Student: A phenylalanine sits where a helix meets a loop on our target, a HEAT repeat domain-containing protein from Gemmataceae.

The target sequence: MLGWFKRLRGSGDRALRYATAAQVRAADPDVRCRVAEQLGGVPDPWACDELLVLLKDMMPEVRNAALDALRRQGPNATAVLIQALEYADPKIAVPAANVLGELRDLDAVRPLLLVMKFGSPEIRAAATRALISYGRAAIPALALALQDPDPWTRTRGEEILAAIRESIRSQESPTPTPDSDKVG

The starting nanobody: EVQLVESGGGLVQPGGSLRLSCAASGRTIEPYTLAWYRQAPGKGRELVAGIPFLGTTKYADSVKGRFTISRDNAKNTLYLQMNSLRPEDTAVYYCAAVNYLQIYPNVFNPSNMEYWGQGTLVTVSS

Predicted starting complex, target first:
């Protein structure tokens, strides 16, 4: 499918974009899943815009296909995944936070901190896990949480920092342990 | 509950500038999607500029490049910097807010806004 897209020329082809938009809105969820998969390989920014539409799909399999495609888009997906955090629906915002944590684009750290502070409990938990997965890269931005006037926000920042330190320590010494300082 | 109070309106000549402020009280505006709307005589309210909780700002085509929306969460205040003003910018300007958890589609539809200010008049006239 995507092979013939190359023959239509490079990015920005209006005919390709129009045909893809129709498939994104097809009645059959199998069609929407297949176009989601194809969009993961389209380098143009409009592809992530269409994946955001599919990420909001009523069918879980279409949403999951869109998430997988956004993972394949890599950093190109960061902006639309941040927009997905704004929708506040846990069926959308929680997976978006999870993918942001896998991508680890620093542009998402501030949005994740805001969602950790103000989101619903499920969304806050997902944002917390995402920030922990950033590891050391999140530490400079945690300063905002650690200095927040709200004591609960400060406590959550401290918990994230502690979890990051524990994760770093575990990776440097992955040996299980009762008996084992012996072998590296 | 959020209360919104606009200020900074007035009479200005074409080509001039004004800065509108919208002071919020009751709650922090940080988790809110915020917007400026305007209403000219005999017309409905239209979006001028919006600043969502996380995403990018949005502007009406008629004001792009001339107006800048901004927020200062520490001062609990929304701003609209209006440059190169034209007579067609004459209107009552309203700030509006909705908690991001209460909206899903079409974030800047006026019917989605939970709180409104009382308005401030901007008149652009020779």
């Amino acid at each position: 499918m995507l092979g013939w897209f190359k023959r239509l020329r490079g990015s920005g082809d209006r005919a390709l974009r129009y045909a893809t938009a129709a498939q994104v809105r097809a009645a059959d969820p199998d069609v929407r899943c297949r176009v989601a998969e194809q969009l993961g390989g389209v380098p143009d920014p409009w592809a992530c815009d269409e994946l955001l539409v599919l990420l909001k799909d009523m069918m879980p399999e279409v949403r999951n296909a869109a998430l997988d495609a956004l993972r394949r888009q890599g950093p190109n997906a960061t902006a639309v995944l941040i927009q997905a955090l704004e929708y506040a629906d846990p069926k959308i915002a929680v997976p978006a936070a999870n993918v942001l944590g896998e991508l680890r684009d620093l542009d998402a750290v501030r949005p994740l901190l805001l969602v950790m502070k103000f989101g619903s409990p499920e969304i806050r938990a997902a944002a917390t896990r995402a920030l922990i997965s950033y590891g050391r890269a999140a530490i400079p931005a945690l300063a905002l949480a650690l200095q927040d006037p709200d004591p609960w926000t400060r406590t959550r920042g401290e918990e994230i920092l502690a979890a990051i330190r524990e994760s770093i320590r575990s990776q440097e010494s992955p040996t299980p342990t009762p008996d084992s300082d012996k072998v590296g | 509950e959020v209360q919104l109070v606009e200020s900074g309106g007035g009479l200005v000549q074409p080509g001039g500038s004004l800065r509108l402020s919208c002071a919020a009280s009751g709650r922090t505006i940080e988790p809110y999607t915020l917007a400026w709307y305007r209403q000219a005589p005999g017309k409905g309210r239209e979006l001028v500029a919006g600043i969502p909780f996380l995403g990018t700002t949005k502007y009406a085509d008629s004001v792009k490049g001339r107006f800048t929306i901004s927020r200062d969460n520490a001062k609990n205040t929304l701003y609209l910097q209006m440059n190169s003003l034209r007579p067609e910018d004459t209107a009552v300007y309203y700030c509006a807010a909705v908690n991001y958890l209460q909206i899903y589609p079409n974030v800047f539809n006026p019917s989605n806004m939970e709180y409104w200010g009382q308005g401030t008049l901007v008149t652009v006239s020779s």

How does the binder meet that ring?

Tutor: All structures and binding outcomes here are computed, not measured. Numbering runs sequentially along each chain, without an antibody scheme. The ring is target F118, surrounded by binder E30 and P31 from CDR1, F53 from CDR2 and Y100 from CDR3. Each round edits the best design so far, called the reference.

Student: What happens with Y100→F, I103→P and Y104→F, all in CDR3?

Tutor: They are predicted to diminish binding greatly. In the reference, Y100 rests against target E86 and F118, Y104 meets target Y87, and I103 has no consistent partner. The variant removes two hydroxyls and constrains the backbone, and it cannot be placed reliably. This round alone cannot apportion blame.

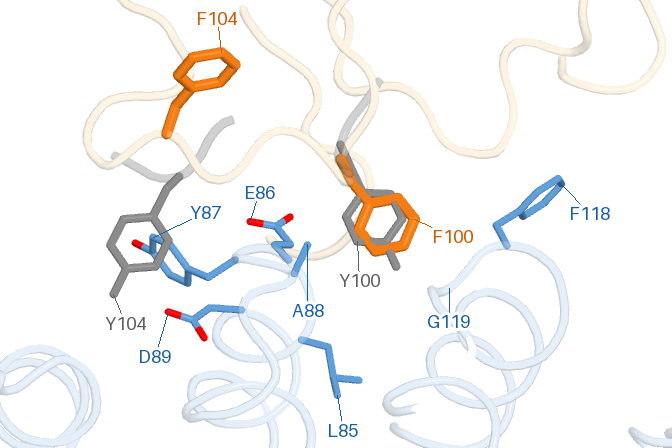
Y100→F and Y104→F near target E86, Y87 and F118, with old side chains gray, new ones orange and target residues blue. Dashes in these pictures mark polar contacts in a single prediction; the text follows the consensus of the predictions, so the two can differ.

Student: And E30→I, F53→W and I103→M?

Tutor: That design comes out far behind in the prediction. E30 normally forms a salt bridge with target K117, while F53 lies against target L114 and F118. Losing the charge or enlarging the ring could each hurt, but no dependable pose emerges to tell us.

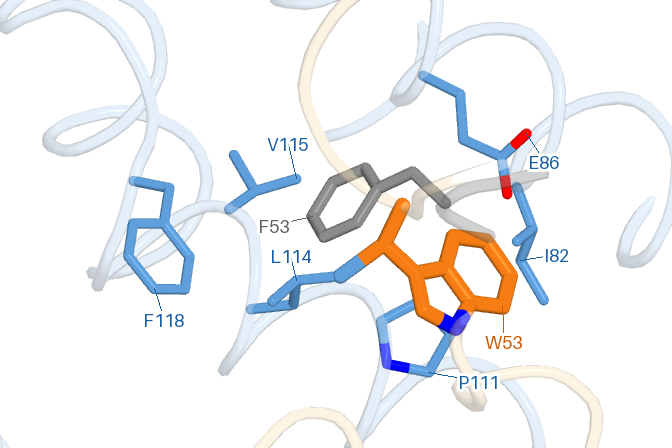
F53→W beside target L114, V115 and F118.

Student: What about Y100→L alone?

Tutor: The modelled interface deteriorates sharply, leaving the binder's position uncertain. Leucine is hydrophobic, but presumably cannot span target F118 and E86 as the longer, polar-tipped tyrosine does.

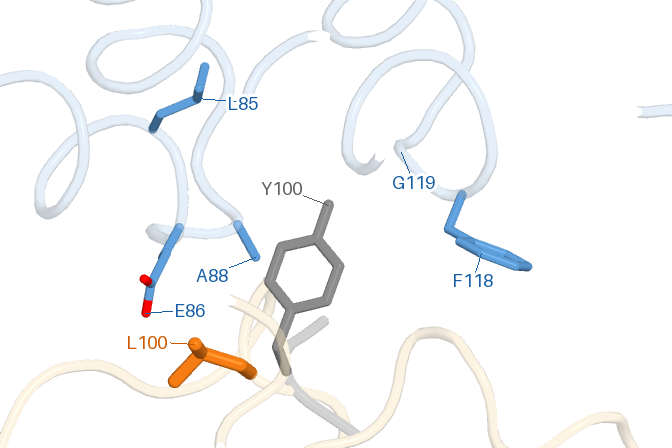
Y100→L near target E86, A88 and F118.

Student: How do P31→K, L54→V and G55→L fare?

Tutor: They fall far behind, with no trustworthy predicted pose. P31 originally touches target F118, and CDR2's L54 nestles among target L85, E86, P111 and L114, with G55 grazing E86. Valine shortens that reach, while lysine and leucine add bulk nearby. Any of these might be responsible.

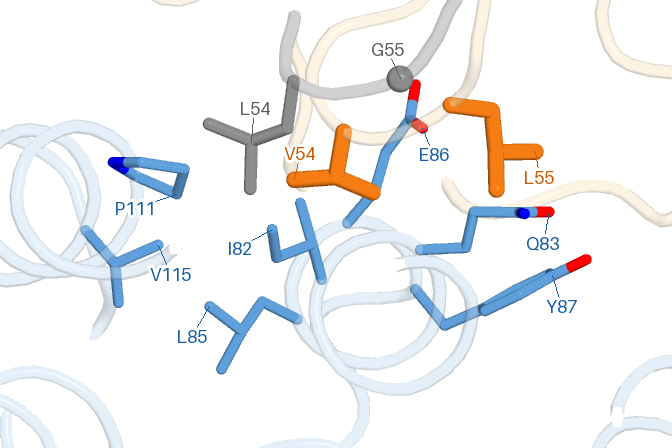
L54→V and G55→L laid onto the reference pose, near target L85, E86 and P111.

Student: What does E30→S do?

Tutor: Predicted binding diminishes greatly, and the placement becomes unreliable. Serine is short and neutral, so it probably gives up both the salt bridge to target K117 and glutamate's packing against target L114 and F118.

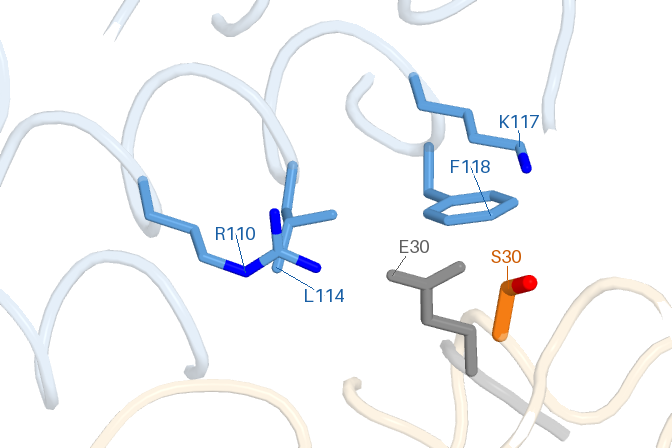
E30→S beside target L114, K117 and F118.

Student: And Y100→F by itself?

Tutor: The modelled interface deteriorates severely, with no clear pose remaining. Only the hydroxyl is gone, which suggests that a ring against target E86 and F118 is insufficient. The starting contacts show no hydrogen bond for that hydroxyl, so its role is unexplained.

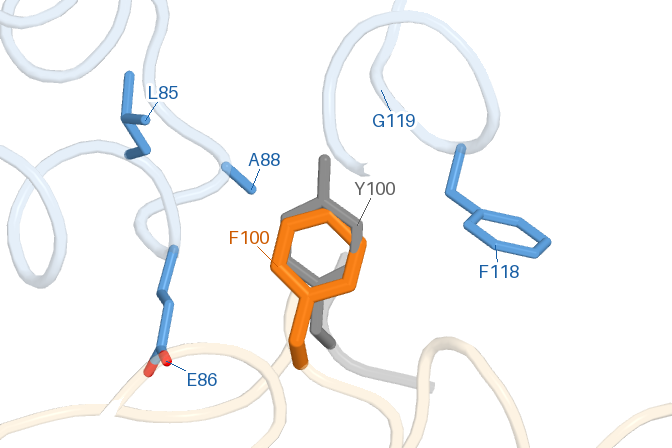
Y100→F near target E86, F118 and G119.

Student: What comes of P31→Y with I103→L?

Tutor: The pair trails far behind in the prediction and finds no convincing placement. Compact, rigid proline may shape CDR1 against target F118 in a way tyrosine cannot. I103 has no regular contact to lose, though its edit could still contribute.

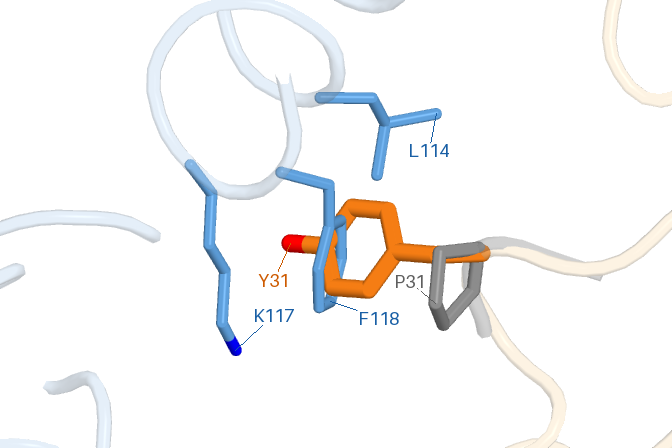
P31→Y overlaid on the reference pose, beside target L114, K117 and F118.

Student: How about F53→Y?

Tutor: It is predicted to diminish binding heavily. F53 sits against the nonpolar side chains of target L114 and F118, where an added hydroxyl might crowd its neighbours or be buried without a partner. The variant's pose is too uncertain to check.

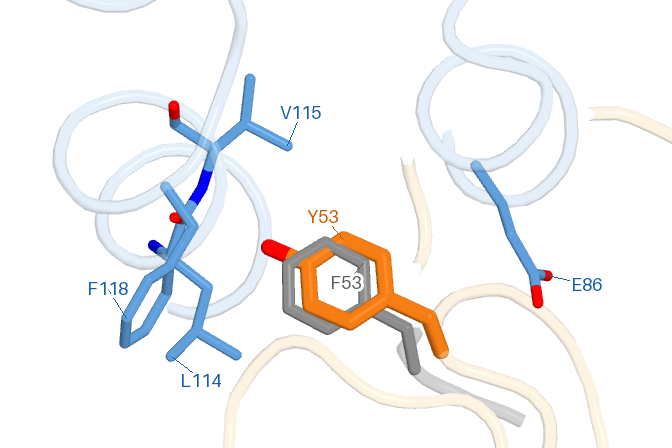
F53→Y laid onto the reference pose, near target L114, V115 and F118.

Student: And E30→Y?

Tutor: It comes out far behind, without a reliable modelled pose. Tyrosine offers ample packing surface but no charge for target K117. Since small serine also loses, the salt bridge looks like the missing ingredient.

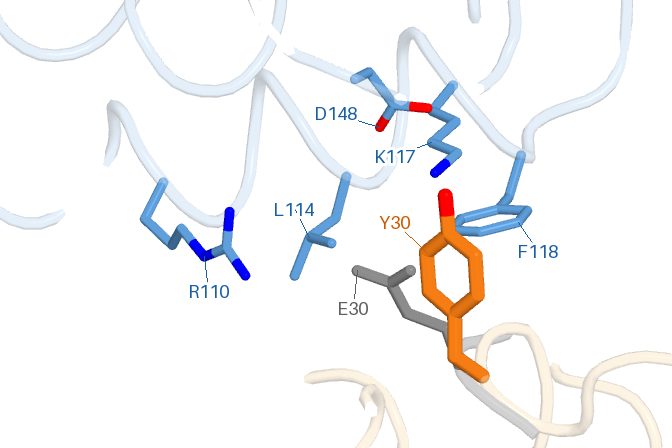
E30→Y overlaid on the reference pose, near target L114, K117 and F118.

Student: What about L54→M, I103→N and Y104→L?

Tutor: The modelled interface deteriorates, though less drastically. M54 keeps leucine's partners, adding target V115 and a backbone hydrogen bond to target E86. N103 only brushes target E86 and Y87, and L104 loses the tyrosine's contact with Y87. Extra contacts at one position do not guarantee a better design.

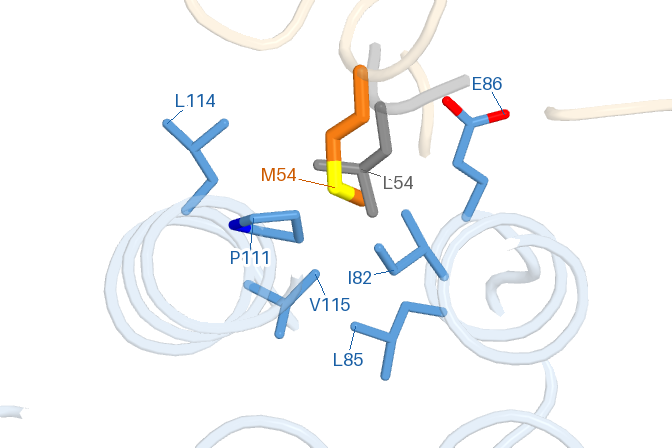
L54→M among target L85, E86, P111, L114 and V115.

Student: How does the round with T28→N and P52→N go?

Tutor: Predicted binding diminishes steeply, so the starting design remains the reference. T28 in CDR1 just skims target F118, as P52 in CDR2 does target E86, and the variant has no credible placement. Such light contacts explain little, though altered loop shape is a possibility.

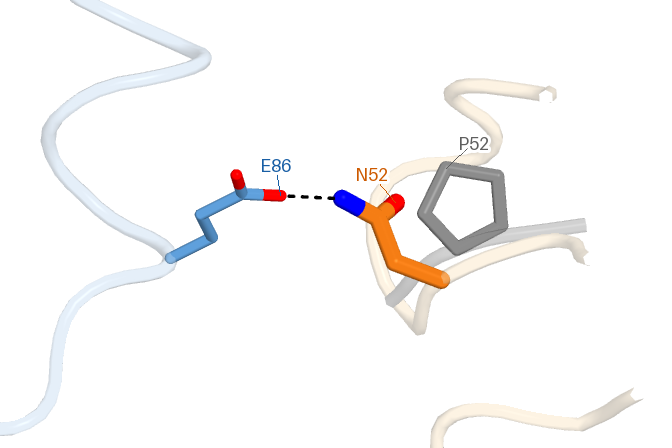
P52→N beside target E86.

Student: What does K58→H do in CDR2?

Tutor: It is predicted to boost binding, and this design becomes the reference. Neither lysine nor histidine consistently touches the target, so the effect seems indirect. P52 now packs against target E86, F53 adds target V115 and L54 adds target I82, while Y104 leaves target Y87. CDR2 may be seating more closely.

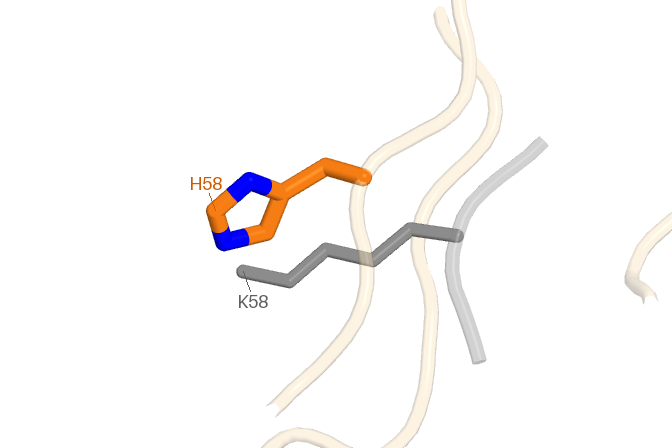
K58→H, with no target residue near enough to draw.

Student: On that background, what about E30→M, F53→Y and L101→Q?

Tutor: They land far behind the reference in the prediction, with no dependable pose. Methionine cannot form the salt bridge to target K117, F53→Y is already costly alone, and glutamine puts a polar group where CDR3's L101 meets target G119. Their shares cannot be separated.

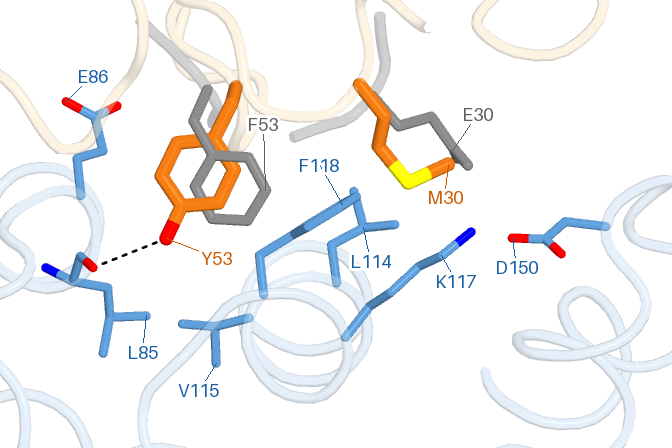
F53→Y and E30→M near target L114, V115, K117 and F118.

Student: And P52→R, I103→Q and N109→D?

Tutor: The modelled interface improves greatly, and all three join H58 in the reference. R52 keeps the packing against target E86 and adds a salt bridge to it. I103 by now lies against target A88 and D89; Q103 retains both and hydrogen bonds to the A88 backbone. Binder position 109, in CDR3, has no lasting contact either way. The new polar pairings plausibly explain the gain, but no edit is isolated.

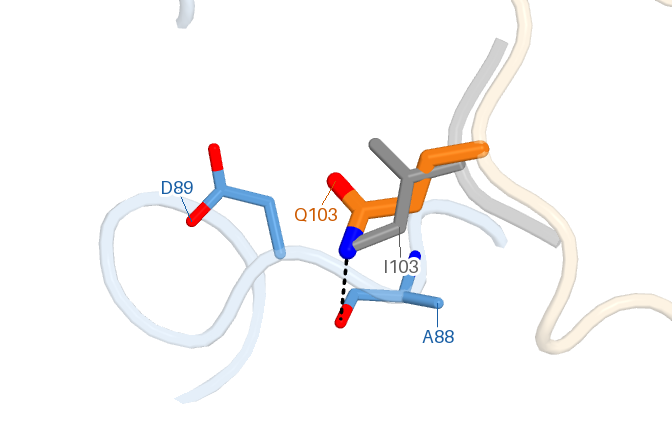
I103→Q beside target A88 and D89.

Student: What happens with T33→N and Y104→F?

Tutor: The pair comes out ahead in the prediction and is kept. Neither position, in CDR1 and CDR3 respectively, holds a stable contact before or after. Elsewhere, T28 settles against target F118 and L101 gains target S120. The loops may adjust, but the contacts do not reveal how.

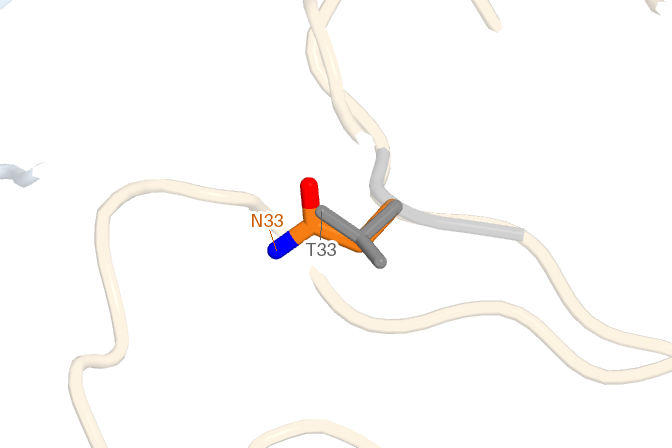
T33→N, with no target residue close enough to show.

Student: Which design is best overall?

Tutor: The one carrying T33→N, P52→R, K58→H, I103→Q, Y104→F and N109→D. It is predicted to be far ahead of the start, with a confidently modelled interface.

Its sequence: EVQLVESGGGLVQPGGSLRLSCAASGRTIEPYNLAWYRQAPGKGRELVAGIRFLGTTHYADSVKGRFTISRDNAKNTLYLQMNSLRPEDTAVYYCAAVNYLQQFPNVFDPSNMEYWGQGTLVTVSS

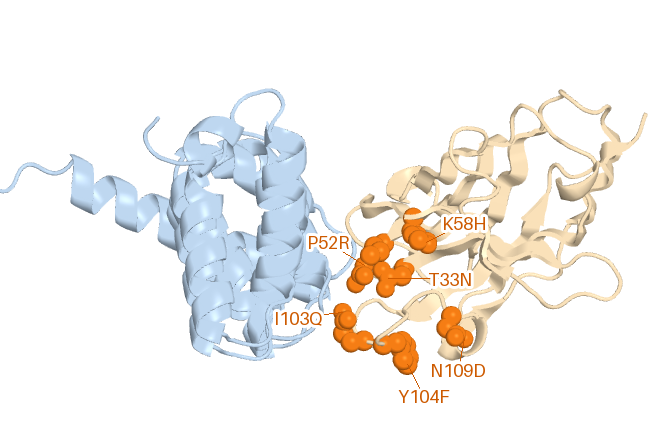
The final complex, with the target pale blue, the binder pale orange and side chains that differ from the start as orange spheres.

Student: So what does this target want from a binder?

Tutor: The predictions favor enclosing target F118 with binder T28, E30, P31, F53 and Y100. Position 30 appears to need a negative charge for target K117, position 53 a plain phenyl ring, and position 100 tyrosine with its hydroxyl. L54 suits the hydrophobic patch of target I82, L85, P111 and L114.

They also favor polar partners for target E86: a salt bridge from R52, plus hydrogen bonds from L54, G55 and T56, largely involving backbone. At the edge, L101 covers target G119 and S120, while Q103 lies against target Y87 and A88, although its hydrogen bond does not persist. H58 is worth keeping despite having no steady contact.

Avoid neutralizing E30, adding a hydroxyl to F53 or removing one from Y100. Be wary too of enlarging P31 or G55 and of replacing L54, though that evidence comes only from combined edits.